# An antibody Fv against bacteriophage lambda head decoration protein D

The binder covered a mixed surface on bacteriophage lambda head decoration protein D: a patch of aromatic and aliphatic side chains on strands and an adjoining loop, bordered by short, largely polar helical stretches. The heavy chain lay mainly over the patch and the light chain along its border. All structures and binding outcomes here were computed, and none was measured.

Target sequence: MAKIRVTEYSNRKEILKYDHYVSEAIVLTQANSTTVDGKKIVKAGTILPANNATAKGVVLYDVDVTNGDEVGSLVIHGFIDKSKLPVQPDSAAITALPMIKFI

Starting Fv: VH: QVQLQQSGTELKKPGASVKISCKATGYTYTRTFIEWIKQRPGHGLEWIGEIDSEYGYINYNENFKGKATFTANTSSNTVYMQLSSLTSEDSAVYYCARLGQLDAFDYWGQGTLVTVSA VL: DIVMTQSQKFMSTSVGDRVSVTCKASQNIYRFLAWYQEKPGQSPKTLIYSYSNRFSGVPDRFTGSASGTDFTLTITNVQSEDLAEYFCQQLFNSPYTFGGGTKLEIK

Co-folded model of the target and the binder:
């Protein structure tokens, strides 16, 4: 079987500015998603639970949740490239994420 | 509270190099970048680049690659900028500044005047 | 590179007046705009972050606003100590470029 690392690897690296990061597993739901071409996608760069003072981390790669909940990766420490984010972080979210630098 | 103390005025000849220090005091470790800025009369402010004080990640303005080199001594909370192959175009005031959590350079050093003349 | 343009290089005003310093970005920079004040013989000081939020200790007569990529620093009730050069800077994407500056003179 051919390896599928290329697709997986490109999704993982798109929002990171530098290679140092820490992530944790998270269950992603349609409530976290947007509709893209009829699919429910939790986009890389989404700040969860919300883009405000409750922020806990940043979704590392796109996850398709059209058919139900899926496990994704939530960045909790690291360096995020602001130019790659679908929505820019609010000042309150940045304050709530002291271990993430948006640059 | 937070202070950035830069090394003093430098008088150099063309072709020499200079190393400017920027020592941070008055804050506990947070994720910060130390920024370097060049100011020449009539040319405004130019961003030279930045260095992460914790991990040593560096981002240079393309216009200063080969001219500026950043290093850090994390145990002394000090970063350095070396300027190589000095010309009269390098005569300027150089600032270090901290990129704060609030998306601004929140603290600035006092500036270091570098004068390059024959 | 994102170009930040301050079209007025010099401005002259009087104590008590209202003055507006403008800055235009060459592309969308969202909220990532800062304003700095540089008084003669002093290093720059931060006035405004995120285009409209005053930094600690900055008088409320300094206000920042934006319309698209057009940013404005407004100083009301201008005081003699406001004699300075004012710079905008974008912090959306590196290189973190500055406007050319606006020198404010007080008559």
């Amino acid at each position: 079987m051919a390896k599928i690392r290329v697709t997986e690897y490109s999704n993982r690296k798109e929002i990171l500015k530098y290679d140092h990061y820490v992530s944790e597993a998270i269950v992603l739901t349609q409530a976290n998603s947007t509709t893209v071409d009829g699919k429910k996608i939790v986009k890389a760069g989404t700040i969860l639970p919300a883009n405000n003072a409750t922020a806990k981390g940043v979704v590392l790669y796109d996850v398709d949740v059209t058919n139900g909940d899926e496990v994704g990766s939530l960045v909790i420490h690291g360096f995020i490239d602001k130019s790659k984010l679908p929505v820019q972080p609010d000042s309150a979210a940045i304050t709530a994420l002291p271990m993430i630098k948006f640059i | 509270q937070v202070q950035l103390q830069q090394s003093g005025t430098e008088l150099k000849k063309p072709g020499a190099s200079v190393k400017i220090s920027c020592k941070a005091t008055g804050y506990t470790y947070t994720r910060t970048f130390i920024e370097w800025i060049k100011q020449r009369p009539g040319h405004g402010l130019e961003w030279i680049g930045e260095i992460d004080s914790e991990y040593g990640y560096i981002n240079y303005n393309e216009n200063f690659k080969g001219k500026a080199t950043f290093t850090a001594n994390t145990s002394s909370n000090t970063v350095y900028m070396q300027l190589s192959s000095l010309t009269s175009e390098d005569s300027a005031v150089y600032y270090c500044a901290r990129l704060g959590q609030l998306d601004a350079f929140d603290y600035w050093g006092q500036g270091t005047l570098v004068t390059v003349s024959a | 590179d994102i170009v930040m343009t301050q079209s007025q290089k010099f401005m002259s005003t009087s104590v008590g007046d209202r003055v507006s310093v403008t800055c235009k970005a060459s592309q969308n920079i969202y909220r990532f705009l800062a304003w700095y004040q540089e008084k003669p013989g002093q290093s720059p000081k931060t006035l405004i972050y995120s285009y409209s939020n005053r930094f600690s200790g900055v008088p409320d007569r300094f206000t920042g606003s934006a319309s698209g990529t057009d940013f404005t620093l407004t100083i009301t009730n201008v005081q003699s100590e406001d004699l300075a050069e004012y710079f905008c800077q974008q912090l959306f994407n590196s290189p973190y470029t500055f406007g050319g500056g606006t020198k404010l003179e007080i008559k």

Binder residues carry H: or L: for the heavy or light chain, target residues have no prefix, and numbering is sequential along each chain. Each variant was built on the current lead and compared with it.

## CDR-L1 and CDR-H2

The sequence containing L:Phe32→Tyr was predicted to bind more tightly, and became the current lead. This CDR-L1 ring still packed against Lys82 and Gln88, while its new hydroxyl allowed a hydrogen bond to Gln88. Adding a polar contact without sacrificing packing probably explained the gain.

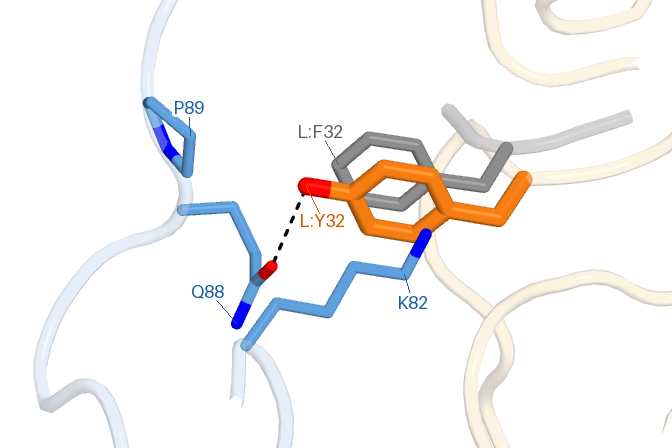
L:Phe32→Tyr beside Lys82, Gln88 and Pro89, with the old side chain gray, the new one orange and target residues blue. Throughout, dashed lines are the polar contacts of just the one model drawn; the description keeps to bonds found in a majority of the models.

With H:Tyr57→Asn and H:Ile58→Val in CDR-H2, the modelled interaction was disfavoured. The tyrosine had lain against Tyr18, His20 and Phe79, hydrogen bonding to Asp19 and the His20 backbone; asparagine kept only the Tyr18 packing. Either residue at H:58 merely grazed Tyr18, so the lost ring was the likelier cause.

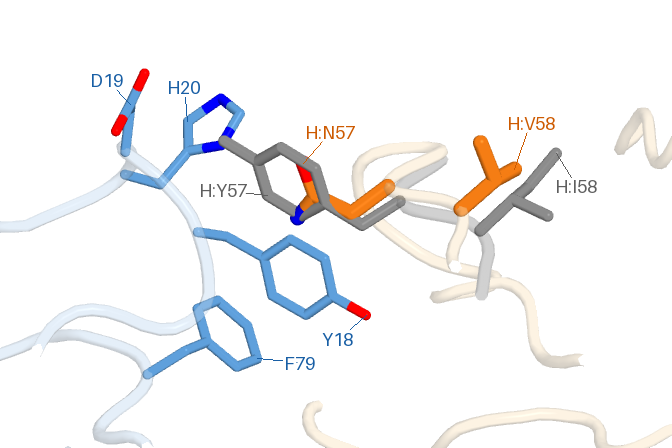
H:Tyr57→Asn and H:Ile58→Val near Tyr18, Asp19, His20 and Phe79.

Once the binder acquired L:Tyr30→Gln, the computed complex was about as stable as before. Glutamine rested against Gln88 as tyrosine had, suggesting that this contact did not need a ring. The edit was not kept.

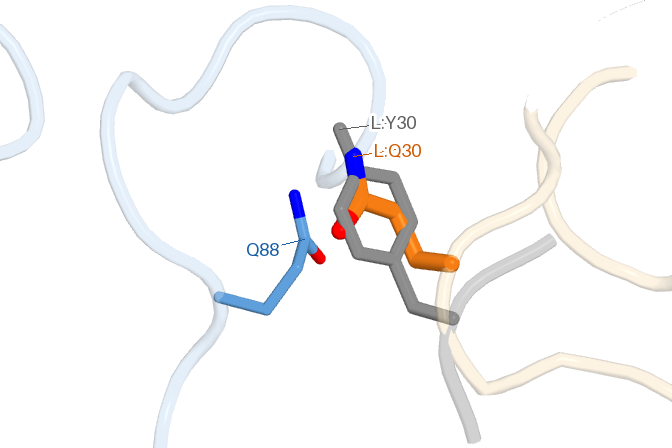
L:Tyr30→Gln beside Gln88.

The variant containing H:Asp52→Arg and H:Leu99→Val was predicted to bind far more loosely. The aspartate had only brushed Phe79, and the CDR-H3 leucine Lys101 and Ile103. A long cation near Lys101 could have been unwelcome, but the variant could not be placed reliably on the target, leaving the cause uncertain.

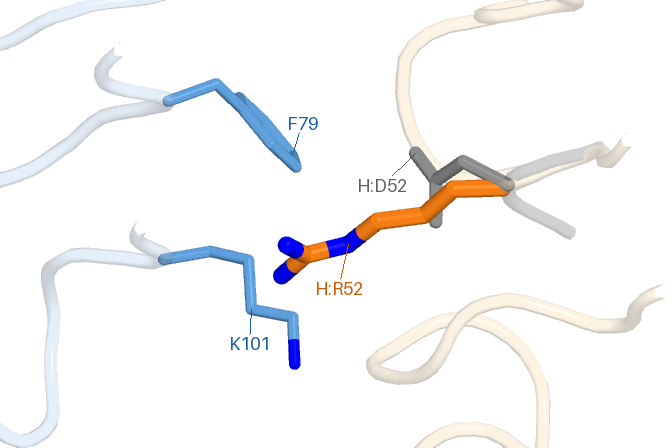
H:Asp52→Arg near Phe79 and Lys101, with the variant laid onto the earlier design's pose.

Under H:Glu50→Tyr and H:Tyr55→Leu, the predicted interaction was essentially unaffected, and the current lead stood. Where glutamate had made marginal contact, H:Tyr50 packed against Tyr18 and Ile103 and hydrogen bonded to Tyr18. H:Leu55 retained the packing on His20 and Phe79 but lost the hydrogen bond to His20. CDR-H3 also gained contacts with Ser91 and Ile94, so gains and losses may have cancelled.

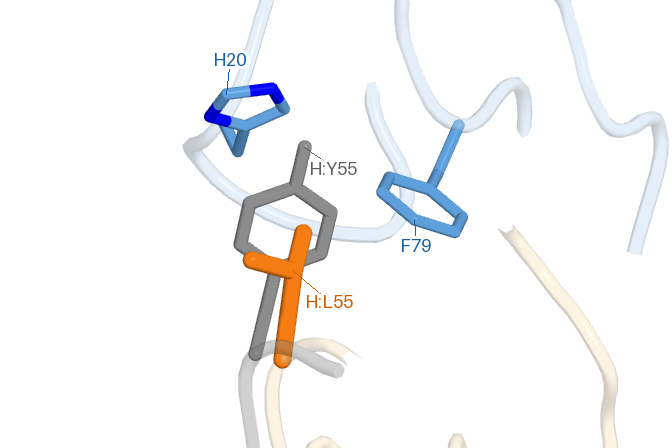
H:Tyr55→Leu against His20 and Phe79.

With H:Tyr55→Phe and L:Arg31→Gln, the complex was computed to be more stable, and both edits were carried forward. Phenylalanine still covered His20 and Phe79 without the hydrogen bond, and glutamine preserved arginine's bond to the Pro89 backbone. H:Leu99 gained packing on Lys101, and H:Gln101 packed on Ile94 and bonded to its backbone, while L:Asn93 left Ser83. Shedding a buried hydroxyl or a positive charge may have helped, but neither edit was tested alone.

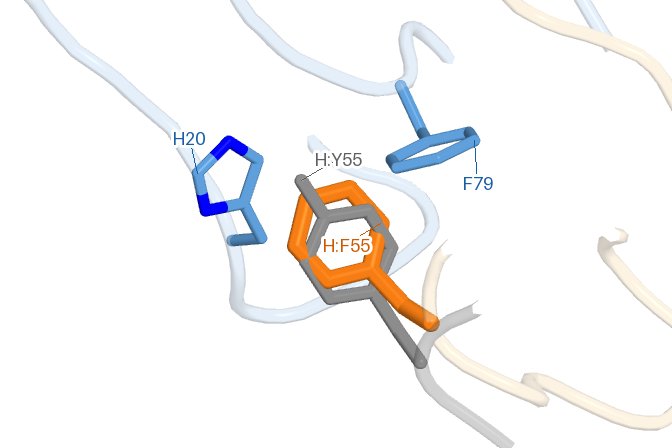
H:Tyr55→Phe against His20 and Phe79.

The sequence containing H:Gly56→Arg bound about as tightly in the prediction and was not retained. Despite its place between interface rings in CDR-H2, neither residue engaged the target consistently.

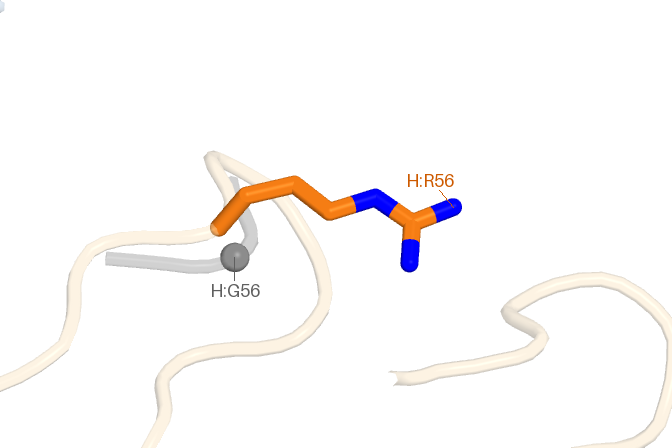
H:Gly56→Arg, with no target residue close enough to be drawn.

Under H:Tyr57→Ser and L:Gln31→Lys, the modelled interaction was strongly disfavoured. Serine reached only Tyr18, abandoning His20 and Phe79, and lysine lost the bond to the Pro89 backbone. Other heavy-chain contacts with Ile94, Met99 and Lys101 went too. New ones with Lys17, Tyr18 and Ser83 apparently could not offset damage on both sides of the interface.

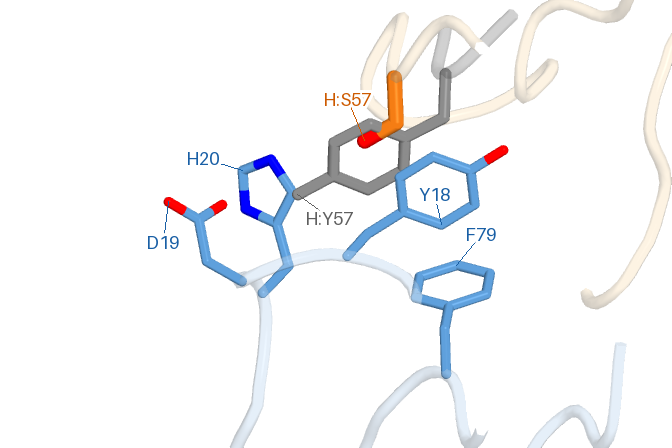
H:Tyr57→Ser near Tyr18, Asp19, His20 and Phe79.

## The heavy chain around Phe79 and Ile94

When the binder acquired H:Thr32→Tyr and H:Asp52→Phe, the predicted complex was more stable, and this became the current lead. H:Phe52 packed against Lys101 as well as Phe79, which the aspartate had already contacted. In CDR-H1, H:Tyr32 just reached Lys101, whereas threonine had made no lasting contact, and H:Arg31 traded contacts with Phe79 and Met99 for a backbone hydrogen bond to Lys101. Replacing a carboxylate with a ring beside Phe79 was the plausible main gain, although the edits were not separated.

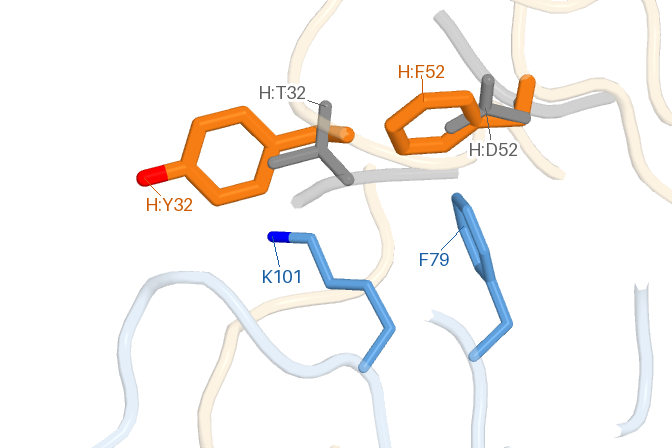
H:Asp52→Phe and H:Thr32→Tyr near Phe79 and Lys101.

The sequence containing H:Tyr57→Val was predicted to bind more loosely. Valine touched only Tyr18, giving up His20, Phe79 and the hydrogen bonds, and H:Phe33 also lost its packing on Tyr18. This lone edit suggested that a small hydrophobe could not replace tyrosine's reach and polarity.

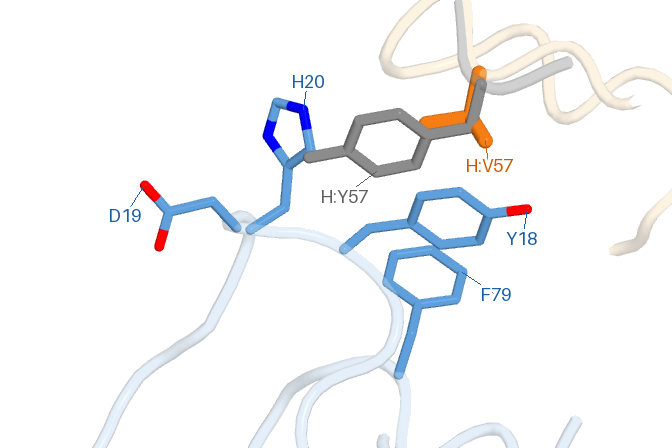
H:Tyr57→Val near Tyr18, Asp19, His20 and Phe79.

Under H:Gln101→Asn and H:Leu102→Arg in CDR-H3, the computed interaction was disfavoured. Asparagine, a methylene shorter, lost the hydrogen bond to the Ile94 backbone. Arginine only skimmed Thr95, whereas leucine had sat against Ser91 and Ile94. Either loss could have loosened the hold on this helix.

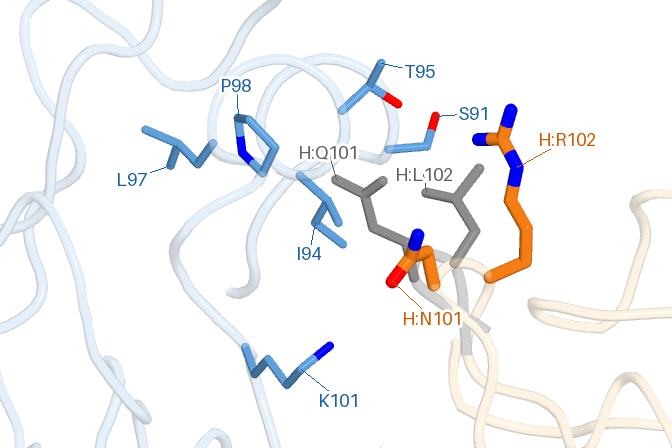
H:Gln101→Asn and H:Leu102→Arg near Ser91, Ile94, Thr95 and Lys101.

With H:Phe52→Arg and L:Tyr30→Arg, the modelled complex was far less stable. The binder adopted a different pose, in which H:Arg52 bonded to the Ile76 backbone instead of covering Phe79 and Lys101, and L:Arg30 no longer met Gln88. Arginine at H:52 had again accompanied a large predicted loss, though never as the sole edit.

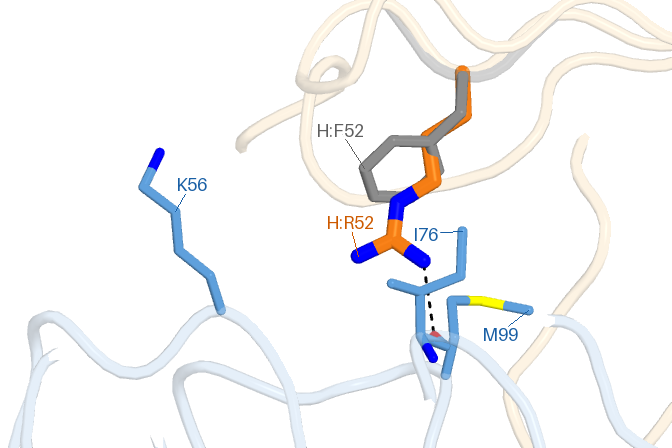
H:Phe52→Arg near Lys56, Ile76 and Met99, with the old binder laid onto the new pose.

The variant containing H:Phe52→Met and H:Tyr57→Asn was expected to bind much more loosely. Methionine kept Phe79 but not Lys101, and asparagine again kept only Tyr18. H:Arg31 lost its bond to Lys101, while CDR-H3 picked up contacts with Ile100 and Lys101. Removing neighbouring rings together probably left too little covering the patch.

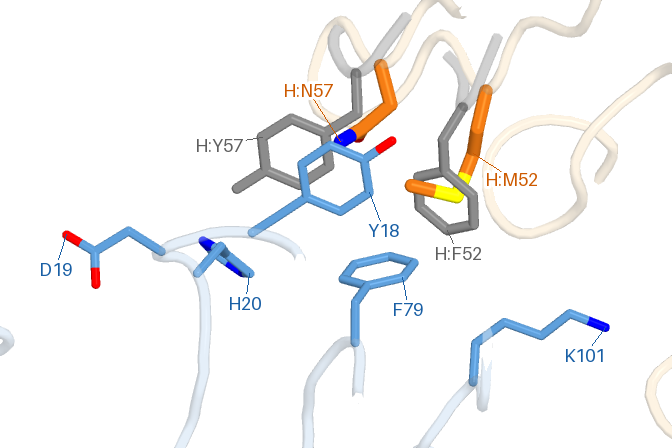
H:Tyr57→Asn and H:Phe52→Met near Tyr18, Asp19, His20, Phe79 and Lys101.

## CDR-L3 and the heavy-chain loops

Under L:Phe92→Glu, the predicted interaction was disfavoured. The CDR-L3 ring had packed against Lys82 and Ser83; glutamate scarcely touched them and formed no salt bridge. Despite new contacts elsewhere with Lys17 and Met99, packing here seemed to matter more than complementary charge.

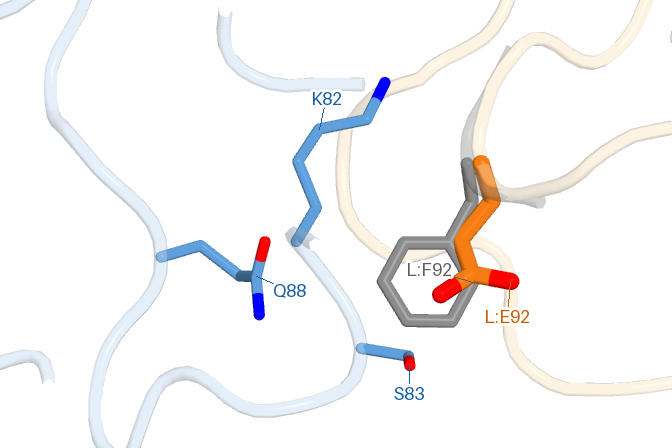
L:Phe92→Glu near Lys82, Ser83 and Gln88.

After the binder acquired L:Tyr96→His, the computed complex was about as stable as before, and the edit was not kept. Histidine lost only a glancing contact with Ile103, which apparently contributed little.

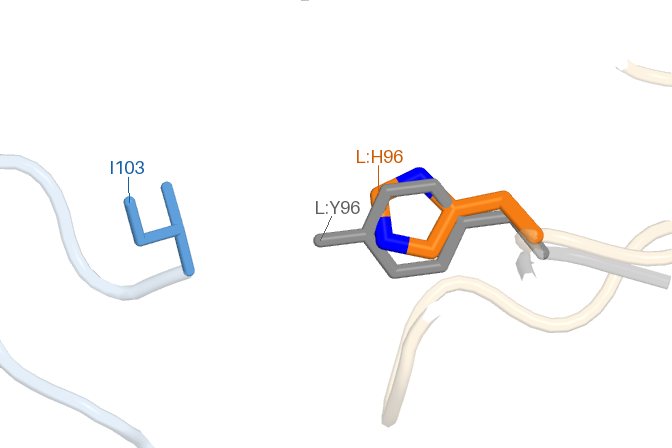
L:Tyr96→His near Ile103.

The sequence containing H:Tyr57→Ser and H:Asn59→Asp was predicted to bind far more loosely. Aspartate exchanged a faint Tyr18 contact for a salt bridge with Lys17, but serine forfeited Asp19, His20 and Phe79. An ion pair at the edge was probably poor compensation for the tyrosine.

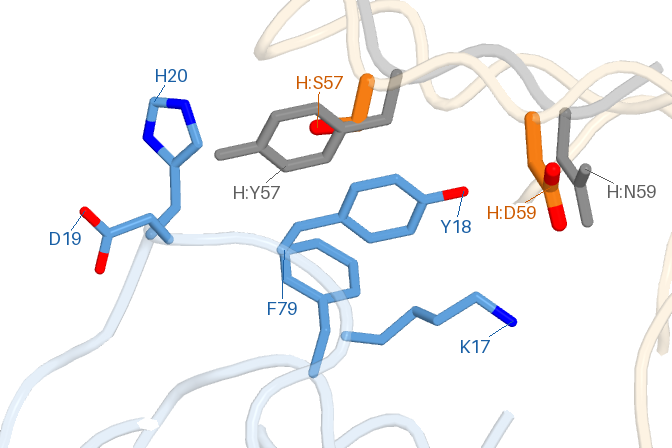
H:Tyr57→Ser and H:Asn59→Asp near Lys17, Tyr18, Asp19, His20 and Phe79.

Under H:Leu102→Gly and L:Tyr96→Gly, the modelled interaction was strongly disfavoured. The packing on Ser91 and Ile94 and the slight Ile103 contact disappeared, as did the salt bridge from H:Asp103 to Lys82. The glycines may also have made the loops more flexible; histidine's tolerance at L:96 did not show that its ring was dispensable.

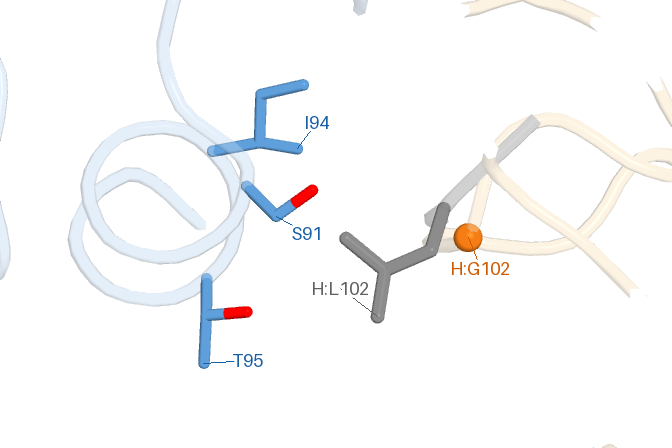
H:Leu102→Gly near Ser91, Ile94 and Thr95.

With H:Phe33→Asp and H:Gln101→Asp, the predicted complex was much less stable. The CDR-H1 ring had spanned Tyr18, Phe79 and Ile103, whereas aspartate only packed against and bonded to Tyr18. H:Asp101, lacking a side-chain donor, lost the Ile94 backbone. The pose shifted, drawing H:Tyr57 off Asp19 and Phe79 and H:Leu102 off Ser91, with new contacts at Lys17, Tyr18 and Ser83. Carboxylates seemed ill suited to these sites, although their separate effects were unknown.

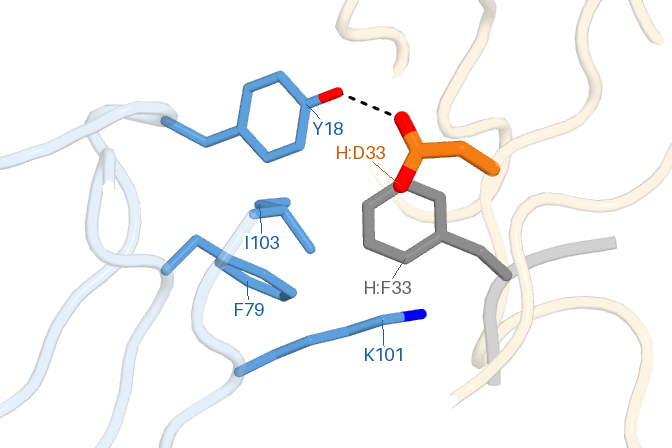
H:Phe33→Asp near Tyr18, Phe79, Lys101 and Ile103.

## What the surface asked of a binder

The best design combined L:Phe32→Tyr, L:Arg31→Gln, H:Tyr55→Phe, H:Thr32→Tyr and H:Asp52→Phe. It was predicted to bind far better than the starting Fv, with a confidently modelled interface.

Final Fv: VH: QVQLQQSGTELKKPGASVKISCKATGYTYTRYFIEWIKQRPGHGLEWIGEIFSEFGYINYNENFKGKATFTANTSSNTVYMQLSSLTSEDSAVYYCARLGQLDAFDYWGQGTLVTVSA VL: DIVMTQSQKFMSTSVGDRVSVTCKASQNIYQYLAWYQEKPGQSPKTLIYSYSNRFSGVPDRFTGSASGTDFTLTITNVQSEDLAEYFCQQLFNSPYTFGGGTKLEIK

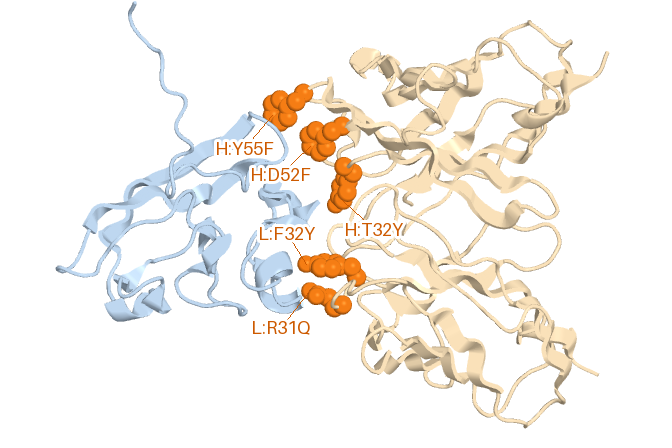
The final complex, with the target pale blue, the binder pale orange and side chains that differ from the start as orange spheres.

The predictions favoured an aromatic cluster over Tyr18, His20, Phe79, Lys101 and Ile103, made of phenylalanines at H:33, H:52 and H:55 and tyrosine at H:57. Every variant replacing H:Tyr57 fared worse, whereas H:55 appeared to need packing more than a hydroxyl.

Along the polar border, they favoured packing combined with well-placed hydrogen bonds: L:Tyr32 on Lys82 and Gln88, L:Phe92 on Lys82 and Ser83, and H:Leu102 on Ser91 and Ile94. H:Gln101 and L:Gln31 supplied neutral donors to the Ile94 and Pro89 backbones, and H:Asp103 paired with Lys82. L:30, L:96 and H:56 each tolerated a substitution without predicted gain.

The computed outcomes argued against shrinking the central rings, shortening the CDR-H3 side chains that reached Ile94, or putting charges in place of packing residues, even beside a lysine.